# Side-chain replacements in a minibinder against TRM112-like protein

An arginine stands out on one helix of the target, multifunctional methyltransferase subunit TRM112-like protein, offering a binder both a charged tip and a long nonpolar stem. The starting design, a 66-residue minibinder, met this surface with two helices and a loop. All structures and binding effects described here were computed, and none was measured.

Target sequence: MKLLTHNLLSSHVRGVGSRGFPLRLQATEVRICPVEFNPNFVARMIPKVEWSAFLEAADNLRLIQVPKGPVEGYEENEEFLRTMHHLLLEVEVIEGTLQCPESGRMFPISRGIPNMLLSEEETES

Starting binder sequence: SSDTFRKLMELFKMAKGMKSASDGRLYYRLILDGAADDNLSKKERDEVERRLRLLEKEIKRRFPND

This is the structural model for those sequences.
């Protein structure tokens, strides 16, 4: 699972508030999976990023040198766009969990894919 | 699931502004990954799959050398 996927798709505005957001990301396996640098794509995603959720996820993965927010003129700042490209698209959680911070529900990530099915019904211990 | 579907539809809208095949494939992959969870109804999933096929054709049409 990419950090951009976590941010955009689990960081929804449902109108009921965000108490189940962000899903708490924990990883047991992380890989760097190269993606062709696409500055146009990255620049368009920056305004869509929920930055506090991104920072929390990056901290949980112990990533360093993480930008605290978009810099002024970021669309023309190749260094910033390359940094965000790496963090959002190339860092991939292969194995881990997502946890609802409100309910405590746990969802496994297996082979880079979050599985939002069945895990709570099987938790009897 | 309507929130997940709304976000996927927004990604399709943004993909219309794609500038390269690489750009379009990043949208395609992000949408495909987002559709992998079971927050979507059958109707919503069918619509996403239909639009993914159209996006793939549009990428090939606009950027045929890739």
């Amino acid at each position: 699972m990419k950090l951009l996927t976590h941010n955009l798709l689990s960081s929804h505005v449902r109108g009921v508030g965000s108490r189940g957001f962000p899903l708490r990301l924990q990883a047991t396996e992380v890989r760097i999976c190269p993606v062709e640098f696409n500055p146009n794509f990255v620049a368009r995603m920056i305004p869509k990023v929920e930055w506090s959720a991104f920072l929390e996820a990056a901290d949980n993965l112990r990533l360093i040198q993480v930008p605290k927010g978009p810099v002024e003129g970021y669309e023309e700042n190749e260094e910033f766009l390359r940094t965000m490209h790496h963090l959002l698209l190339e860092v991939e959680v292969i194995e881990g969990t997502l946890q609802c911070p409100e309910s405590g529900r746990m969802f496994p990530i297996s082979r880079g894919i979050p599985n939002m099915l069945l895990s709570e019904e099987e938790t009897e211990s | 699931s309507s929130d997940t579907f709304r976000k996927l539809m927004e990604l399709f809208k943004m993909a219309k502004g794609m500038k390269s095949a690489s750009d379009g494939r990043l949208y395609y992959r992000l949408i495909l990954d987002g559709a992998a969870d079971d927050n979507l109804s059958k109707k919503e999933r069918d619509e996403v799959e239909r639009r993914l096929r159209l996006l793939e054709k549009e990428i090939k049409r606009r950027f045929p050398n890739d």

At the start, binder M14, G17, D23 and Y27 surrounded that arginine, target R44. Binder helix 1 also lay along target L8 and L9, while helix 2 covered target F41. Each replacement was made on the running best, initially the starting design.

## K to Q at position 7

With K to Q at position 7, the predicted interaction was undermined. On helix 1, the lysine had hydrogen-bonded to the backbone of target L8 and rested against target L8, L9 and H12. The shorter, uncharged glutamine gave no reliable model of the complex, and the lysine stayed.

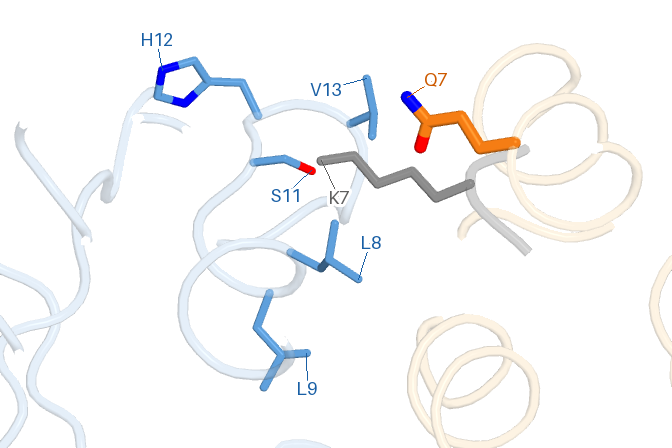
K to Q at position 7, with the old side chain in gray, the new one in orange and target residues, including L8, L9 and H12, in blue. Throughout, dashed lines are the polar contacts of just the one model drawn; the description keeps to bonds found in a majority of the models.

## M to E at position 18

M to E at position 18 amounted to a predicted downgrade to binding. This loop methionine had only grazed target R44. Although glutamate might seem a natural partner for arginine, the design could not be placed with confidence and was set aside.

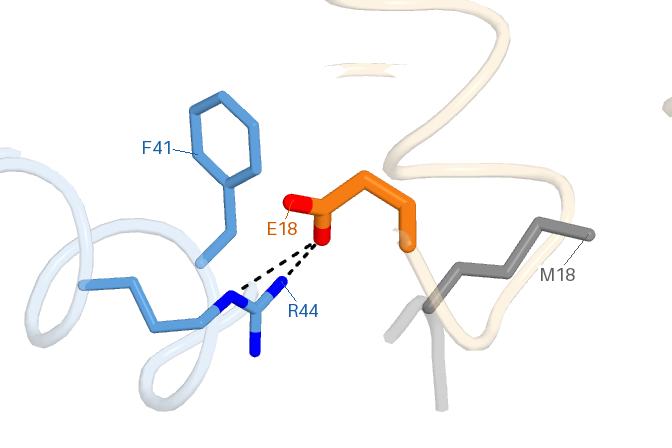
M to E at position 18, beside target F41 and R44.

## L to R at position 26

For L to R at position 26, the computed verdict was detrimental. The helix 2 leucine had leaned on target N38 and F41, and no dependable binding arrangement emerged with arginine. A long, charged side chain probably suited this partly aromatic patch poorly.

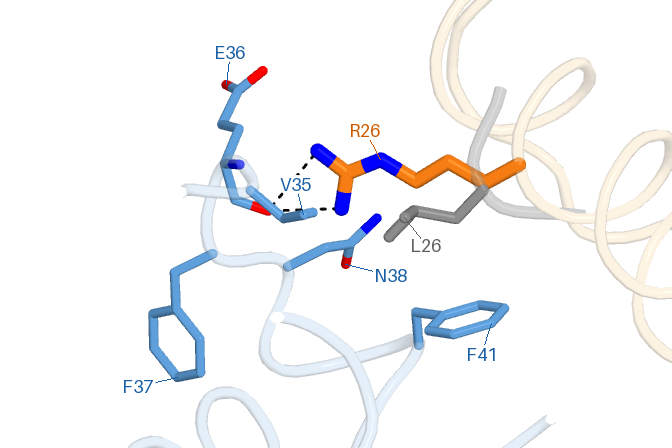
L to R at position 26, near target V35, N38 and F41.

## L to P at position 8

The design with L to P at position 8 was predicted to bind worse. Binder L8 had touched target L9, and with proline the binder's placement was uncertain. Proline lacks the backbone NH that a helix needs, so it may have distorted helix 1. The starting design remained the running best.

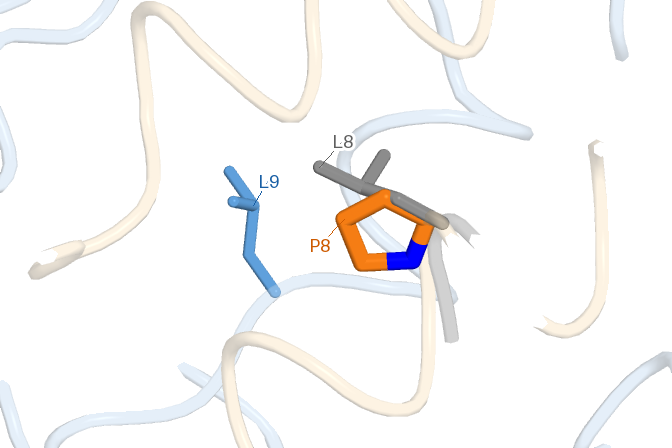
L to P at binder position 8, opposite target L9.

## D to V at position 37

Due to D to V at position 37, the modelled interaction was greatly reinforced. The loop aspartate had scarcely reached target M116, whereas valine settled against target P114. Putting a nonpolar group in place of a charge beside these hydrophobic residues plausibly outweighed the lost contact between binder D38 and target L117. This design became the running best.

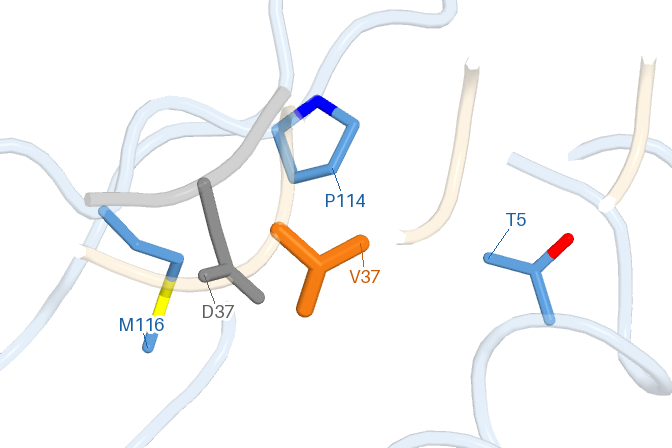
D to V at position 37, with the old binder overlaid on the new pose, near target T5, P114 and M116.

## D to N at position 23

D to N at position 23 was a large downgrade to predicted binding. The helix 2 aspartate had formed a salt bridge with target R44. Asparagine, similar in size but neutral, yielded no trustworthy complex, which suggested that the negative charge mattered. It was not kept.

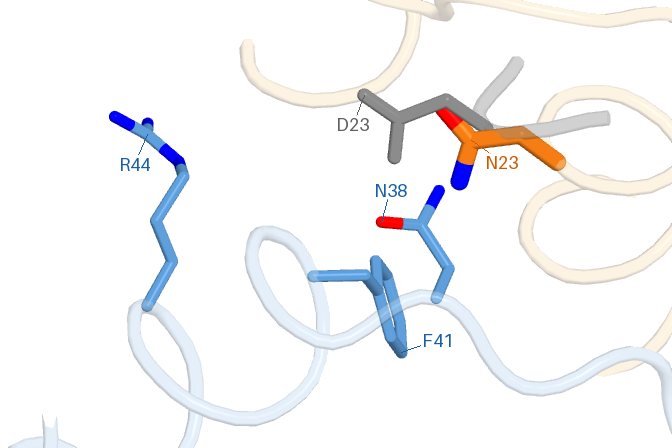
D to N at position 23, near target N38, F41 and R44.

## K to L at position 7

The computed verdict on K to L at position 7 was strongly detrimental. Lysine had both lain against target L8 and hydrogen-bonded to its backbone. A leucine side chain can supply only the nonpolar part, which may be why this design found no convincing position on the target. Lysine was retained.

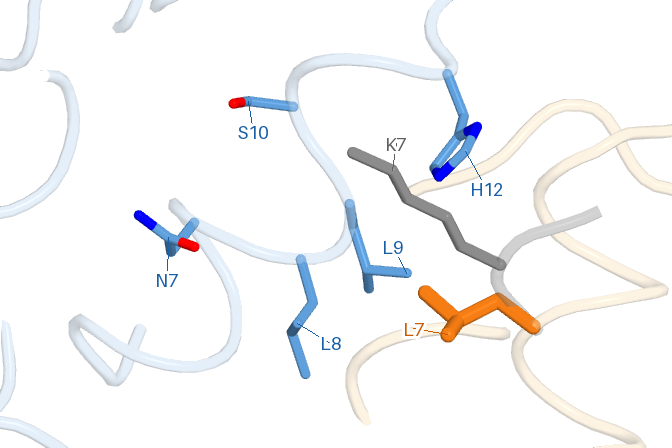
K to L at position 7, beside target L8, L9 and H12.

## L to M at position 11

The design with L to M at position 11 was expected to bind far worse. The helix 1 leucine had lightly brushed target L8, L9 and M45, while methionine pressed on target L8. On helix 2, binder D23 traded its salt bridge with target R44 for a hydrogen bond to target N38, and binder L26 shifted from target N38 to L89. The longer side chain may have altered how the whole binder sat, and it was dropped.

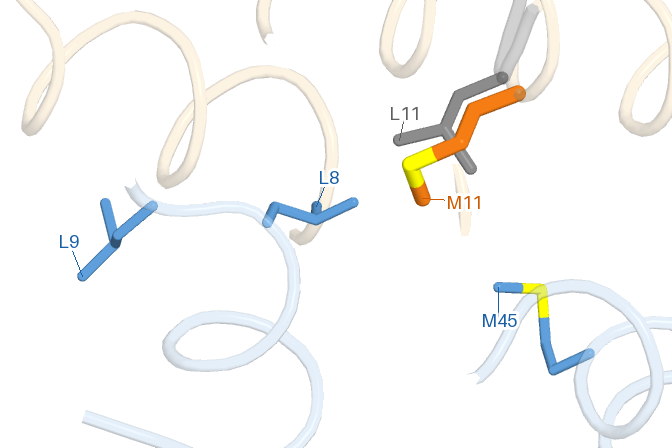
L to M at position 11, among target L8, L9 and M45.

## M to E at position 18, alongside V37

With M to E at position 18, now in the design carrying V37, the predicted interaction was severely undermined. Where methionine had skimmed target R44, glutamate made a salt bridge, but the backbone of binder G17 lost its hydrogen bond to that arginine. New contacts from binder D23 to target N38 and binder V37 to target S10 did not compensate. The extra acid perhaps disturbed an arginine that already had partners, and methionine stayed.

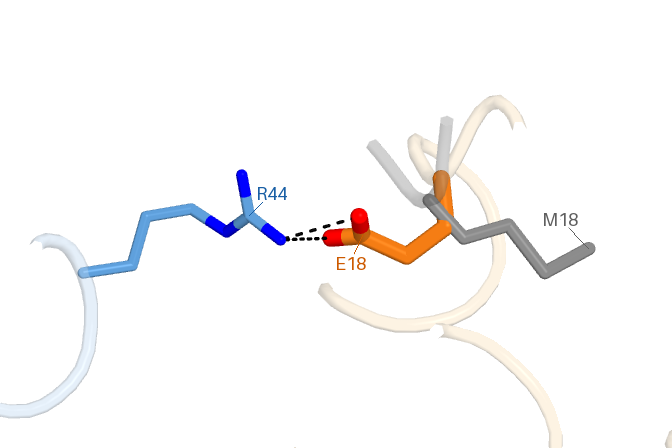
M to E at position 18, next to target R44.

## D to Y at position 3

D to Y at position 3 counted as an upgrade to modelled binding. The aspartate, early in helix 1, had hardly met target S10. Tyrosine spread across target L8, L9, S10 and F21 and hydrogen-bonded to the backbone of target N7, so its ring probably covered previously unused surface.

Binder T4 and K7 gained hydrogen bonds to the backbones of target L8 and K48, respectively, and binder L11 closed onto target L8. The salt bridges from binder E10 to target K48 and binder D23 to target R44 were lost. Y3 joined V37 in the running best.

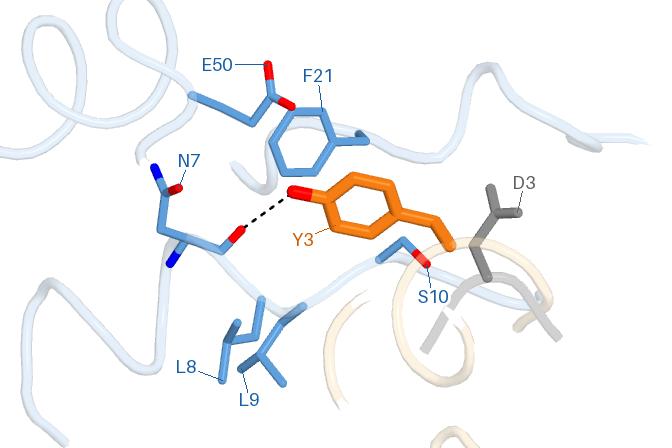
D to Y at position 3, with target N7, L8, L9, S10 and F21.

## S to L at position 2

For S to L at position 2, the prediction came back detrimental. Serine had sat at the fringe of target H12, and leucine found no lasting partner. Neighbouring binder Y3 lost its hydrogen bond to target N7 and its contact with target L8, and binder T4 lost its bond to the target L8 backbone. Contacts appeared elsewhere, including binder Y3 with target H12, but the leucine may have unsettled the start of helix 1. Serine was kept.

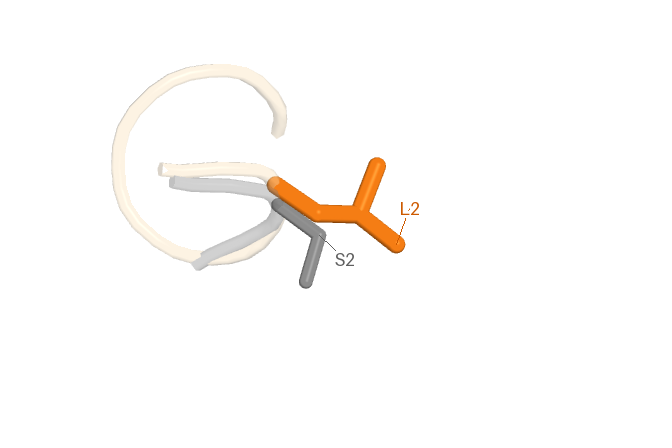
S to L at position 2, with the old binder overlaid on the new pose and no target residue near enough to draw.

## K to S at position 7

The design with K to S at position 7 was predicted to bind far worse. In the running best, lysine lay along target L8 and hydrogen-bonded to the backbone of target K48. Serine only just reached target L8, and binder Y3 and N39 lost contact with target L9 and H12, respectively, although binder E10 regained its salt bridge. Together with glutamine and leucine, this suggested that lysine's length and charged tip were both useful.

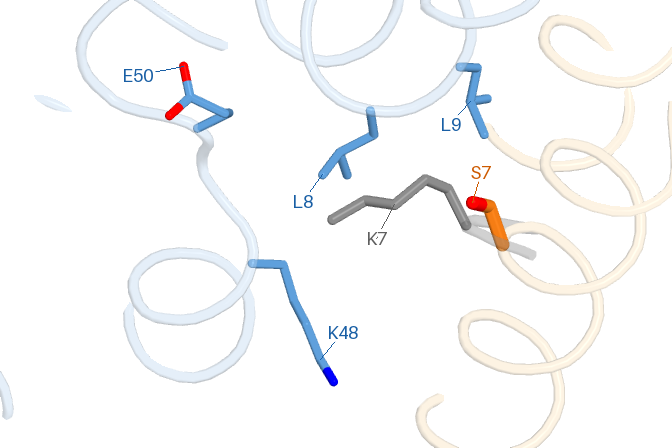
K to S at position 7, near target L8, K48 and E50.

## L to I at position 26

Due to L to I at position 26, the computed interaction was weakened. Both isomers rested on target N38 and F41, while binder N39 lost its contact with target H12. The local contacts did not explain the result, and leucine stayed.

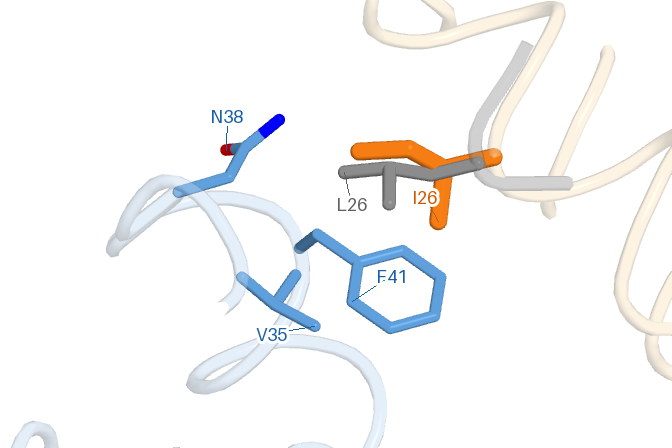
L to I at position 26, beside target V35, N38 and F41.

## D to E at position 23

D to E at position 23 was a predicted upgrade to binding. In the running best, aspartate had only hydrogen-bonded to target N38. Glutamate lay against target N38, N40 and F41, hydrogen-bonded to N40 and restored the salt bridge with target R44. Its extra methylene apparently gave the same charge a better reach. Binder T4 lost a hydrogen bond to the target S10 backbone, but E23 was carried forward.

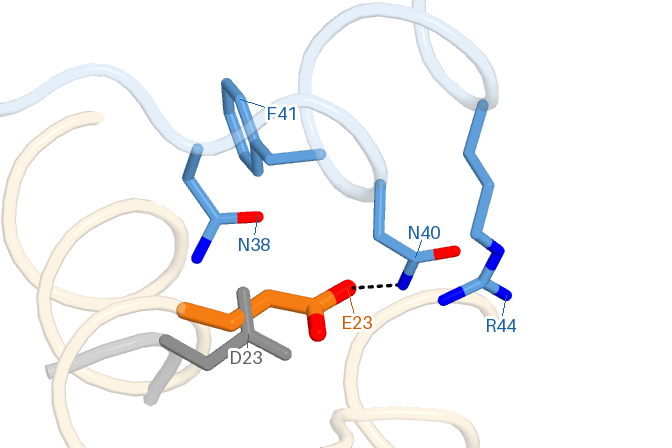
D to E at position 23, with target N38, N40, F41 and R44.

## Y to F at position 3

The computed verdict on Y to F at position 3 was inconsequential. Phenylalanine kept the contacts with target L8, S10 and F21, while giving up target L9 and the hydrogen bond to the target N7 backbone. Binder K7 gained contact with target E50. The ring therefore seemed to matter more than the hydroxyl, and the running best kept tyrosine.

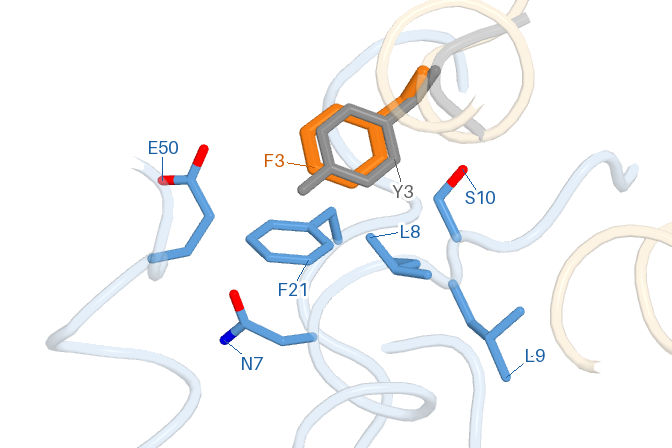
Y to F at position 3, near target N7, L8, S10 and F21.

## L to T at position 30

The design with L to T at position 30 was predicted to bind better. The helix 2 leucine had touched target L4 and L8, whereas threonine touched only target L4. Elsewhere, binder V37 gained a backbone-to-backbone hydrogen bond with target M116, and binder T4 regained its bond to the target S10 backbone. Binder D38 took over from N39 in making a backbone hydrogen bond to target H12. The smaller side chain may have let the loop seat more closely, and this design became the running best.

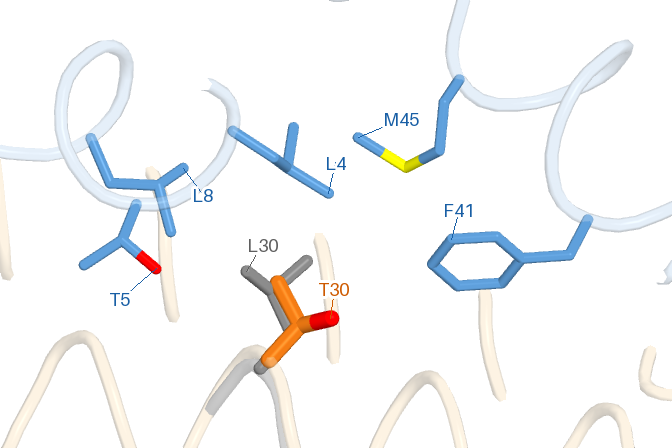
L to T at position 30, near target L4, L8 and F41.

## E to S at position 10

With E to S at position 10, the predicted interaction was essentially undisturbed. Both side chains made only glancing contact with target K48 from helix 1, so there was probably little to lose. The running best kept glutamate.

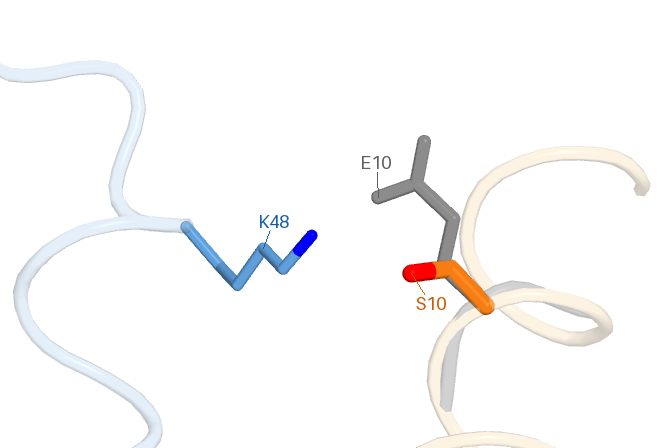
E to S at binder position 10, beside target K48.

## The overall best design

The best design combined D to Y at position 3, D to E at position 23, L to T at position 30 and D to V at position 37. Its predicted binding was far better than that of the start, and its interface was modelled with confidence.

Final binder sequence: SSYTFRKLMELFKMAKGMKSASEGRLYYRTILDGAAVDNLSKKERDEVERRLRLLEKEIKRRFPND

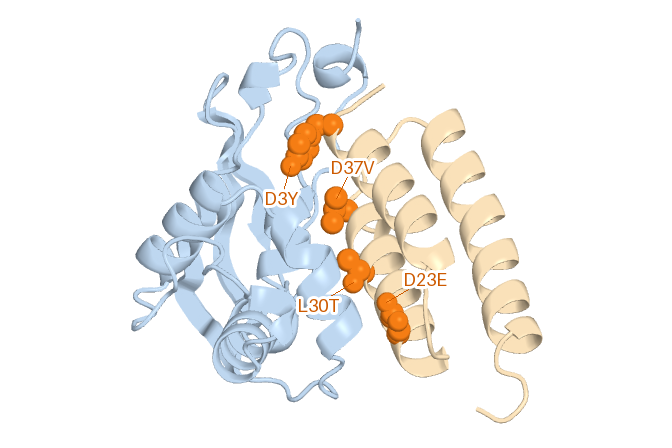
The whole final complex, with the target in pale blue, the binder in pale orange and side chains that differ from the start as orange spheres.

## What this target wants from a binder

On binder helix 1, the predictions favored an aromatic ring at position 3, over target L8, S10 and F21. They also favored lysine at position 7, which in the final design ran past target L8 to the K48 backbone and a salt bridge with target E50. Binder L11 and M14 supplied nonpolar contact around target M45.

On helix 2, they favored an acid at position 23, preferably glutamate, for target N40 and R44. Leucine suited position 26, sharing target F41 with binder Y27, and the smaller threonine was preferred to leucine at position 30. In the loop, a nonpolar valine at position 37 suited target P114 and M116.

The predictions argued against glutamine, leucine or serine at binder position 7, asparagine at 23, and arginine or isoleucine at 26. They also disfavored leucine at 2, proline at 8, methionine at 11 and glutamate at 18, even when that glutamate formed a salt bridge with target R44.